# Sequence changes in a nanobody designed against a GNAT family acetyltransferase

The target was an acetyltransferase (GNAT) family protein from Bacillales.

Target sequence: MEIYFSPEIINPESQILNVVDQNQKAVGYLAIIFTEKKAYVYGHLEDEGVREDFKDLITPYLQGIAKSKTNLELYSYIATGGKN

Starting nanobody sequence: QVQLQESGGGLVQPGGSLRLSCAASGFTVSKSDMYWVRQAPEKGLEWVSTIFSGGGNTYYKDSVKGRFTVSRDNAKNTLYLQMNSLKPEDAAQYYCAKNRDDSLIFIFNPGAFDYRGQGTQVTVSS

The predicted pose of the binder on its target:
């Protein structure tokens, strides 16, 4: 594992999490917005070379979020590839 | 062109088992994140299970964990969902799904996949 979260904002209603490699280079990010019954996860994977590591890092985190509140629906919309 | 065809649904008694199949063409199943989702008449689309590409890590909705197993057969380019200990609340139209390779839909989206099949019906009589 060569990547980790670098949190920028952690609030009850929103989170912004940079994802960086061991040289602190940004490889992606997540932005999470909570409503009453839903969590919307937006983000981008900038470095396709770490796609599998990115999935392995963020999936347990998102599972933890989905379990933290009863009946919370989680929606994820993460772009990959390119510079989009 | 991506195509997905589900099969293996049917009528089963509570406690019974079914194995769903998802025959895929136009892409390699083992190189794609694959999802099972379901839709019951009283509910919208609901995520059931995920198997990631590559190493094949699997994830499940809490209410099916321990009862359902997602797997794939790379030689047949086919995704499976083994469903054991079926309950009336599992009755639904089941779909396999995938997204385009330039996006990720993580394990808890109830819908919005780029591709899914026409589905297969699972009915659990009580």
């Amino acid at each position: 594992m060569e990547i980790y979260f670098s949190p920028e904002i952690i609030n009850p209603e929103s989170q912004i999490l940079n994802v960086v490699d061991q040289n602190q280079k940004a490889v992606g990010y997540l932005a999470i917005i909570f409503t009453e019954k839903k969590a919307y996860v937006y983000g981008h994977l900038e470095d396709e070379g770490v796609r599998e590591d990115f999935k392995d890092l963020i999936t347990p985190y998102l599972q933890g979020i989905a379990k933290s509140k009863t009946n919370l629906e989680l929606y994820s919309y993460i772009a990959t590839g390119g510079k989009n | 062109q991506v195509q997905l065809q589900e099969s293996g649904g049917g009528l089963v008694q509570p406690g019974g088992s079914l194995r769903l199949s998802c025959a895929a063409s136009g892409f390699t199943v083992s190189k794609s994140d694959m999802y099972w989702v379901r839709q019951a008449p009283e509910k919208g689309l609901e995520w059931v299970s995920t198997i990631f590409s590559g190493g094949g890590n699997t994830y499940y909705k809490d209410s099916v964990k321990g009862r359902f197993t997602v797997s794939r057969d790379n030689a047949k380019n086919t995704l499976y969902l083994q469903m054991n200990s079926l309950k009336p609340e599992d009755a639904a139209q089941y779909y396999c799904a995938k997204n385009r390779d330039d996006s990720l839909i993580f394990i808890f989206n109830p819908g919005a996949f780029d591709y899914r099949g026409q589905g297969t019906q699972v009915t659990v009589s009580s």

All structures and outcomes below were predicted by computation, and none was measured.

## 1. N57S/I105L

In the starting nanobody (numbered sequentially along the chain), Asn57 in CDR2 hydrogen-bonded to target Asp56, and Ile105 in CDR3 grazed target Ser76. The variant had higher predicted affinity than this parent and replaced it. Ser57 kept the bond and Leu105 remained peripheral, while binder Ser53 lost its bond to target Glu52. These contacts did not explain the gain.

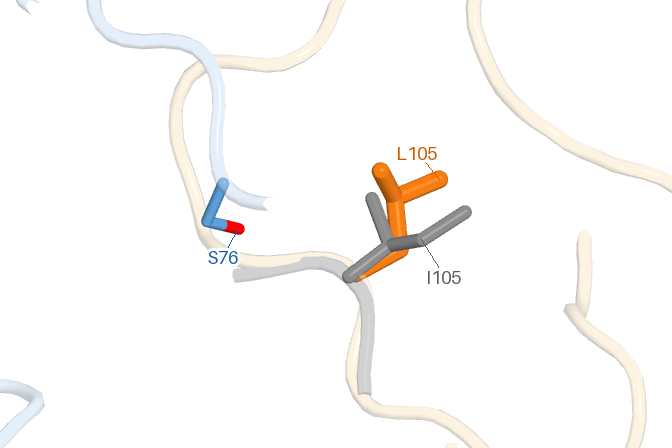
I105L beside target Ser76, with the old side chain in gray, the new one in orange and the target in blue. Throughout, dashed lines are the polar contacts of just the one model drawn; the text counts only contacts that most of the models share.

## 2. S57H/F106K/P110A

Binder Ser57 bonded to target Asp56. In CDR3, Phe106 lay against target Ile58, Thr59, Leu62 and Ser76 and made a backbone hydrogen bond to the last, whereas Pro110 had no stable contact. Modelled binding was weaker than in the parent, which was retained.

His57 still bonded to target Asp56 and Ala110 stayed free, but Lys106 only brushed target Ser76. Binder Leu105 also took over from Leu104 against target Phe54 and Lys55. Replacing an aromatic ring with a charge at a largely nonpolar patch was a plausible cause of the loss.

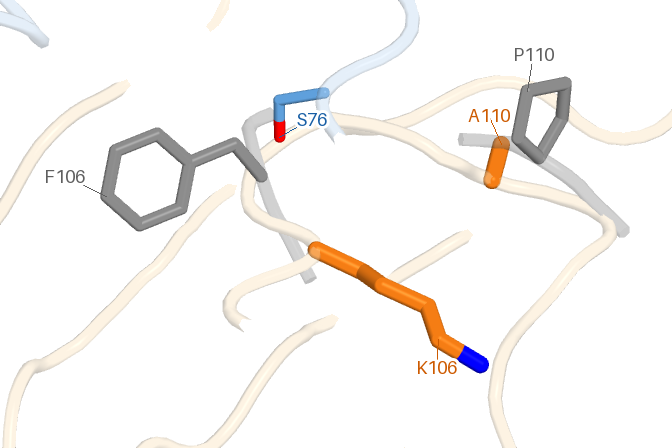
F106K/P110A near target Ser76, with the parent superimposed on the variant's pose.

## 3. G54L/D101E/F108H

Gly54 in CDR2 lightly touched target Glu52. In CDR3, Asp101 made a backbone hydrogen bond to target Arg51, and Phe108 rested on target Gln63, Ala66 and Leu74. The combination was predicted to be a setback and was dropped. Glu101 preserved the bond, but Leu54 found no lasting partner and His108 no longer reached target Leu74. The smaller, more polar ring may have covered that surface less well, although its effect was not isolated.

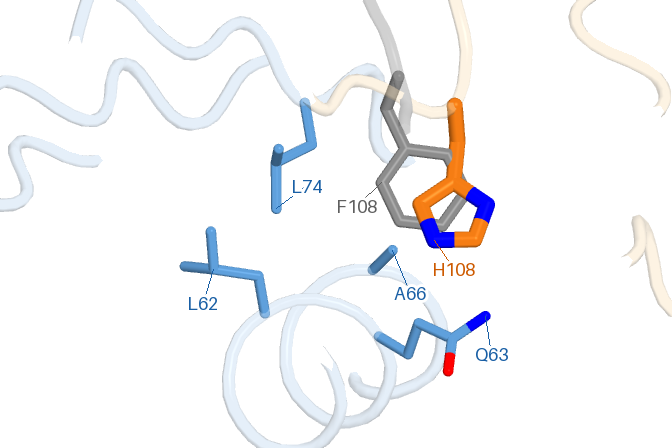
F108H with target Leu62, Gln63, Ala66 and Leu74.

## 4. L104G/F106G

Leu104 in CDR3 nestled among target Phe54, Lys55, Ile78 and Thr80 and paired its backbone with that of Ile78. Binder Phe106 covered target Ile58, Thr59, Leu62 and Ser76. Computed affinity was lower, and the parent was kept. Only glancing contacts with target Arg51 and Ser76 remained at these positions. The glycines removed hydrophobic bulk between the target's helix and strand and probably loosened the loop, consistent with the loss of its backbone bonds there.

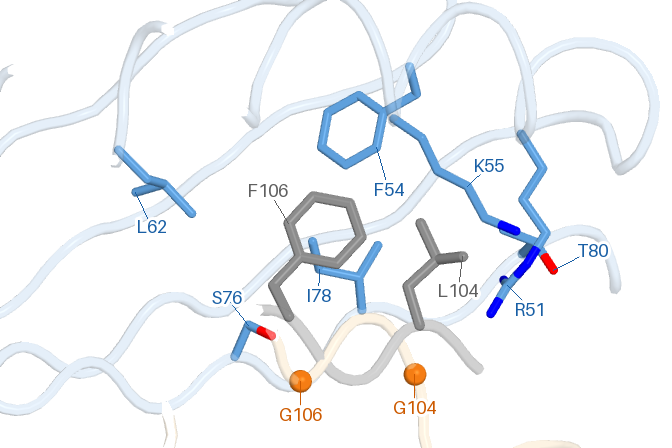
L104G/F106G with target Arg51, Phe54, Lys55, Leu62, Ser76, Ile78 and Thr80.

## 5. G55N/N109V

Gly55 in CDR2 skimmed target Glu52. Asn109 in CDR3 ran along the target strand, pairing backbones with Leu74, leaning on Tyr75 and bonding to the main chain of Ser76. In this variant, predicted binding was weaker than in the parent, and neither change was kept. Asn55 made only marginal contacts, and Val109 held target Tyr75 without the hydrogen bonds. Valine lacks the amide that can bond to an exposed strand edge, which may account for the result.

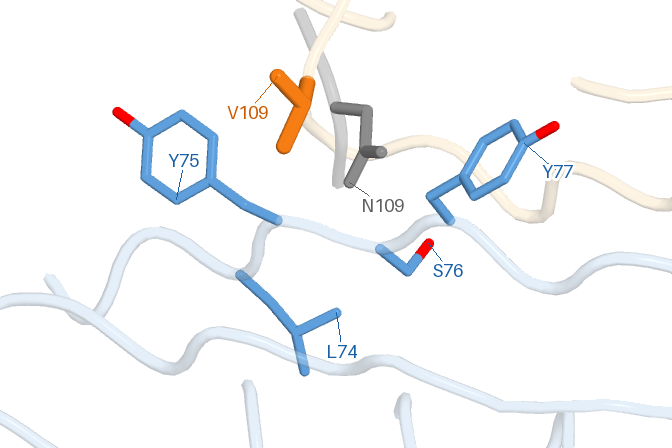
N109V alongside target Leu74, Tyr75, Ser76 and Tyr77.

## 6. F52R/L104Y/F106P

Phe52 in CDR2 rested on target Lys55 and Thr59, while binder Leu104 and Phe106 bridged the target's helix and strand, with backbone bonds to its Ile78 and Ser76. The prediction was a large setback, and the parent stood. The variant could not be placed reliably, so its contacts were unknown. Arginine may have been repelled by target Lys55, and proline, which restricts the backbone and lacks an amide hydrogen, may have distorted CDR3.

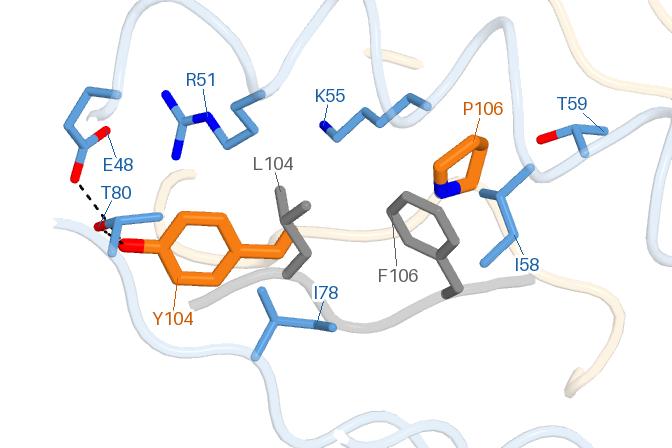
L104Y/F106P with target residues including Lys55, Ile58, Thr59 and Ile78.

## 7. S53N/F106W/I107T

Ser53 in CDR2 hydrogen-bonded to target Lys55. In CDR3, Phe106 occupied the patch around target Ile58 and Leu62, and Ile107 lay on target Gln63. Predicted affinity fell below that of the parent, and the variant was discarded.

Asn53 lost the bond, Trp106 shifted to target Lys55, Ile58 and Ile78, and Thr107 bonded to the backbone of target Leu74. Binder Leu104 lost contact with target Phe54 and Lys55, suggesting that the larger indole crowded its neighbor.

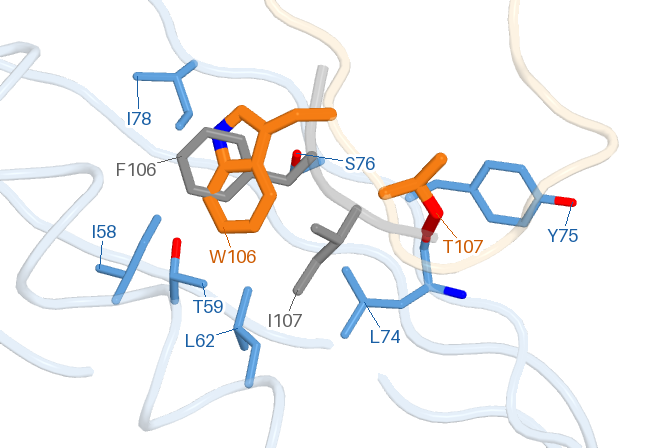
F106W/I107T with target Ile58, Thr59, Leu62, Leu74, Tyr75, Ser76 and Ile78.

## 8. Y59E/L104I

Tyr59 in CDR2 hydrogen-bonded to target Asp56 and lay against target Thr59. Binder Leu104 sat among target Phe54, Lys55, Ile78 and Thr80. Binding was computed to be far weaker than in the parent, which was retained. No dependable complex emerged. Glutamate would remove the ring and bring a negative charge near target Asp56, and the β-branched isoleucine might fit poorly against the strand, but these effects could not be separated.

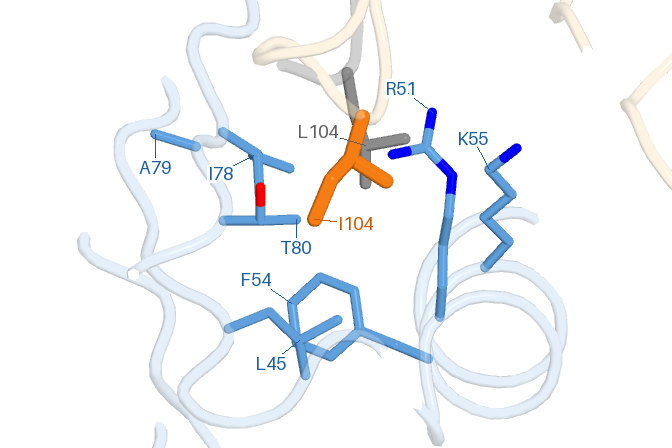
L104I with target residues including Phe54, Lys55, Ile78 and Thr80.

## 9. S53N/G54A/I107R

Binder Ser53 bonded to target Lys55, binder Gly54 grazed target Glu52, and binder Ile107 contacted target Gln63. These changes were a predicted setback and were not carried forward. Asn53 bonded to target Glu52 instead, and neither Ala54 nor Arg107 held a stable contact. CDR3 also lost packing against target Thr80 and Ala66, so a less well seated loop may have contributed.

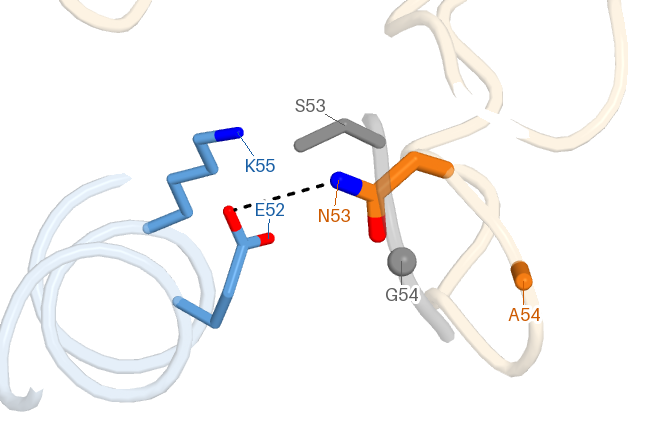
S53N/G54A near target Glu52 and Lys55.

## 10. F52Y/S103N/G111D

Binder Phe52 lay on target Lys55 and Thr59. In CDR3, Ser103 loosely approached target Arg51, Ile78, Ala79 and Thr80, and Gly111 had no persistent contact. The variant showed higher modelled affinity and became the parent.

Tyr52 preserved the ring's packing and added a hydrogen bond to target Thr59. Asn103 paired backbones with target Thr80 and rested on target Gly81, while Asp111 only brushed target Tyr75. Binder Leu105 gained contact with target Lys55, and binder Ile107 a backbone bond to target Ser76. The added hydrogen bonding in both loops probably helped, though no single change could be credited.

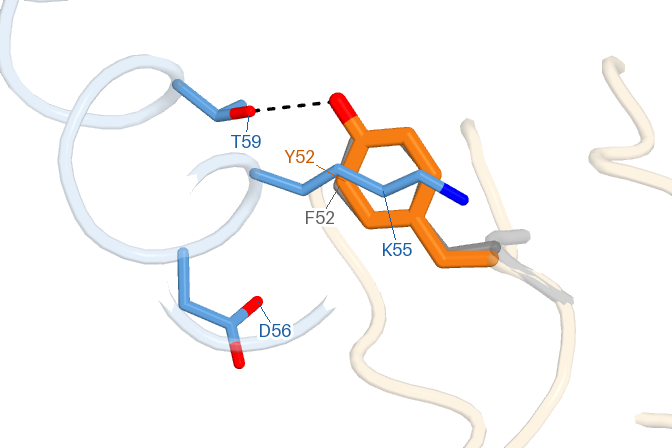
F52Y with target Lys55, Asp56 and Thr59.

## 11. L104Y/F108G/F113L

In the new parent's CDR3, Leu104 was packed against target Ile78 alone, Phe108 covered target Leu62, Gln63 and Leu74, and Phe113 made no lasting contact. The set was predicted to be an improvement, and the variant became the parent.

Tyr104 spread across target Tyr77, Ile78 and Ala79, and binder Asn103 extended its backbone pairing to target Gly81. Gly108 scarcely reached target Leu74, and Leu113 remained uninvolved. Better coverage of the strand may have outweighed the loss of the ring at binder position 108.

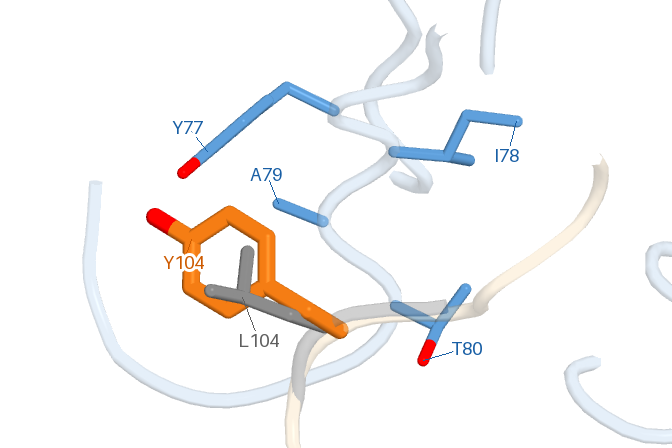
L104Y with target Tyr77, Ile78, Ala79 and Thr80.

## 12. Y104I/I107S/G108I

Binder Tyr104 covered target Tyr77 to Ala79. Binder Ile107 now sat among target Thr59, Leu62 and Leu74, with a backbone bond to target Ser76, and the adjacent Gly108 grazed target Leu74. Predicted binding was far weaker than in the parent, which was kept.

The new residues made only faint contacts, and binder Asn103 lost its hold on target Gly81, although binder Phe106 moved onto target Thr59 and Leu62. Losing both the broad ring and the nonpolar side chain at 107 probably unseated CDR3.

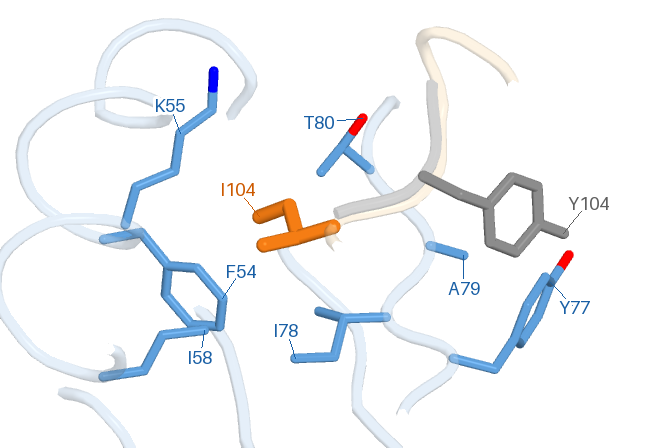
Y104I with target Phe54, Lys55, Ile58 and Tyr77 to Thr80.

## 13. Y52L/N103P

Binder Tyr52 lay on target Lys55 and bonded to target Thr59, while binder Asn103 paired backbones with target Thr80 and Gly81. Computed affinity was much lower, and the parent was unchanged. No trustworthy binding mode was found. Leucine has no hydroxyl and proline cannot donate a backbone hydrogen bond, so attachments to both the target's helix and its loop may have suffered.

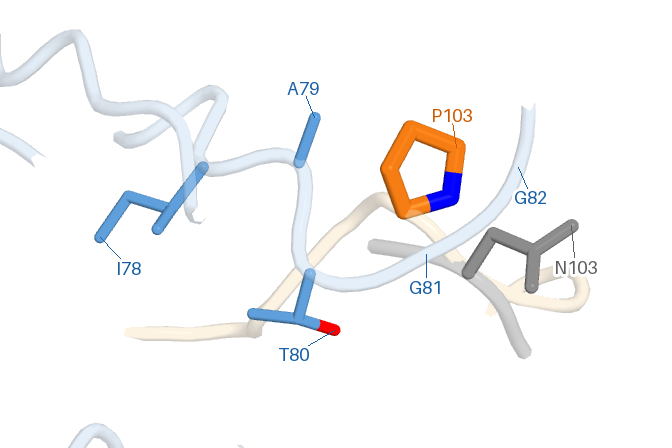
N103P beside target Ile78 to Gly82, with the variant superimposed on the parent's pose.

## 14. Y52A/S53Y/L105I

Binder Tyr52 engaged target Lys55 and Thr59, and binder Ser53 bonded to the same lysine. Binder Leu105 was by now lodged among target Lys55, Ile58, Ile78 and Thr80, its backbone paired with that of Ile78. The variant was predicted to be a major setback and was set aside. Its placement was too uncertain to assign contacts. Moving the aromatic bulk from position 52 to 53 could have disrupted CDR2, and isoleucine may have suited the leucine's site poorly.

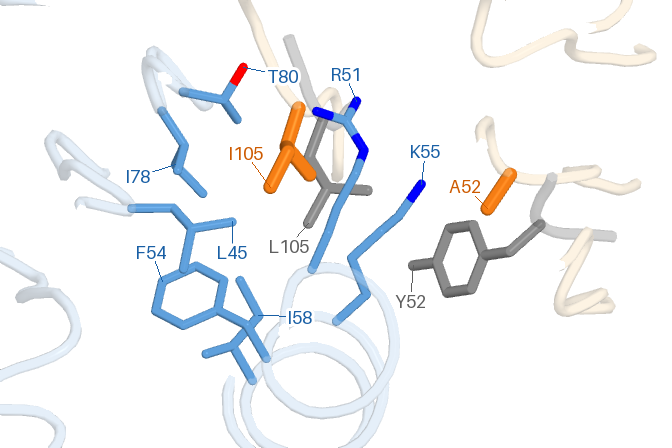
Y52A/L105I with target residues including Phe54, Lys55, Ile58, Ile78 and Thr80.

## 15. N103S/Y104S/L105V

In CDR3, Asn103 held target Thr80 and Gly81, Tyr104 covered target Tyr77 to Ala79, and Leu105 contacted target Lys55, Ile58, Ile78 and Thr80. Modelled binding was weaker than in the parent, which remained in place.

Backbone pairing with target Thr80 and Ile78 survived. However, Ser103 lost target Gly81, Ser104 only skimmed the strand, and Val105 fell short of target Ile58, which binder Ile107 contacted instead. The smaller side chains apparently preserved the loop's alignment while burying less surface.

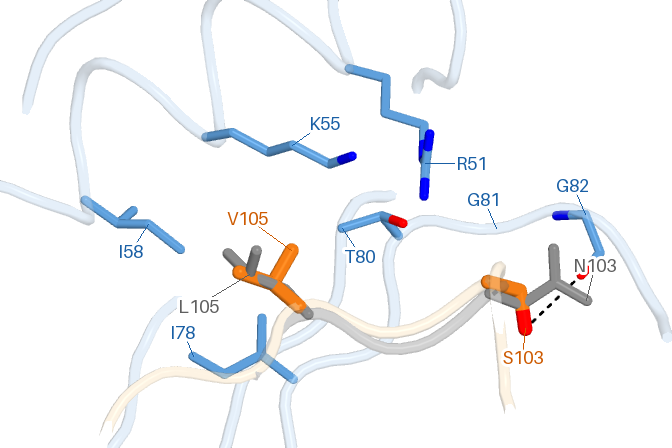
N103S/L105V with target residues including Lys55, Ile58, Ile78, Thr80 and Gly81.

## 16. Y52H/G54Y/N103S

In CDR2, Tyr52 engaged target Lys55 and Thr59, and Gly54 brushed target Glu52. Binder Asn103 paired with target Thr80 and Gly81. Predicted affinity was far below that of the parent, and the changes were dropped.

His52 kept its partners and added a bond to target Asp56, while Tyr54 stayed marginal. Target Glu52 bonded to binder Ser53 instead of binder Gly55. Ser103 moved to target Tyr77 and paired backbones with target Ile78. This shift in CDR3 alignment may have outweighed the added bond, but the contacts did not clearly explain so large a loss.

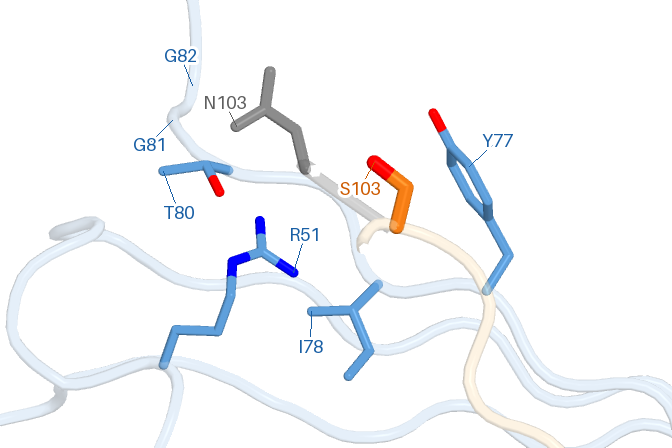
N103S with target Arg51, Tyr77, Ile78 and Thr80 to Gly82.

## 17. Y59L/I107L

Binder Tyr59 bonded to target Asp56 and rested on target Thr59. Binder Ile107 contacted target Thr59, Leu62 and Leu74, with a backbone bond to target Ser76. The pair was computed to be a large setback and was not adopted. The nanobody had no reliable position on the target. Loss of the tyrosine's ring and hydroxyl was a plausible cause, although altered branching at 107 may also have mattered.

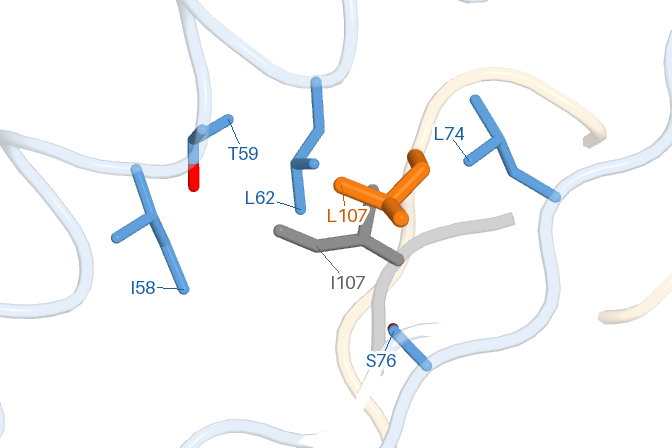
I107L with target Ile58, Thr59, Leu62, Leu74 and Ser76.

## Final design and interface preferences

The best design was variant 11, which carried F52Y/N57S/S103N/L104Y/I105L/F108G/G111D/F113L relative to the start. Its interface was modelled with confidence, and its predicted binding was far better than that of the starting nanobody.

Final sequence: QVQLQESGGGLVQPGGSLRLSCAASGFTVSKSDMYWVRQAPEKGLEWVSTIYSGGGSTYYKDSVKGRFTVSRDNAKNTLYLQMNSLKPEDAAQYYCAKNRDDNYLFIGNPDALDYRGQGTQVTVSS

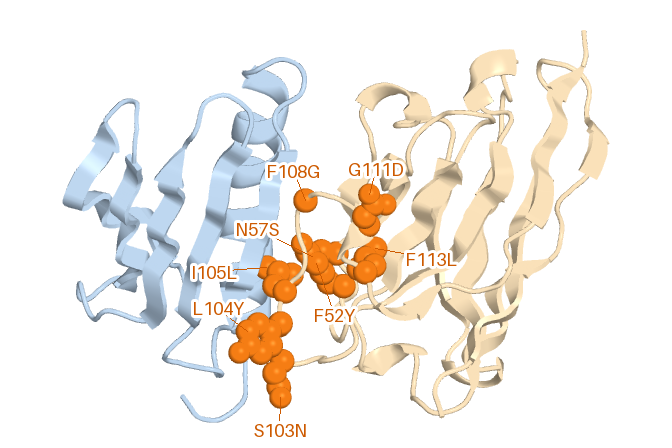
The final complex, with the target in pale blue, the binder in pale orange and side chains that differ from the start as orange spheres.

The predictions favored a CDR3 lying along the target's strand and adjoining loop, from Leu74 to Gly81, fastened by backbone hydrogen bonds at binder positions 103, 105, 107 and 109. The preferred side chains were asparagine at 103 and 109, a broad aromatic ring at 104 over the strand, and leucine at 105 and isoleucine at 107 between strand and helix. The phenylalanine at binder position 108 was dispensable alongside L104Y/F113L.

At the target helix, the models favored tyrosines at binder positions 52 and 59, combining ring packing with hydrogen bonds to target Thr59 and Asp56, respectively. The small binder residues Ser53, Gly55 and Ser57 bonded to target Lys55, Glu52 and Asp56, in that order. Binder Asp33 and Asp62, which were never varied, formed salt bridges with target Lys55 and Lys67.

The predictions disfavored variants with proline at binder position 103 or 106, small or polar replacements for the hydrophobic residues at 104 to 107, larger residues at 53 to 55, or no aromatic ring at 52 or 59. Because changes always came in groups, these preferences were inferred from combinations and may depend on context: L104Y appeared in both a large predicted loss and the best design.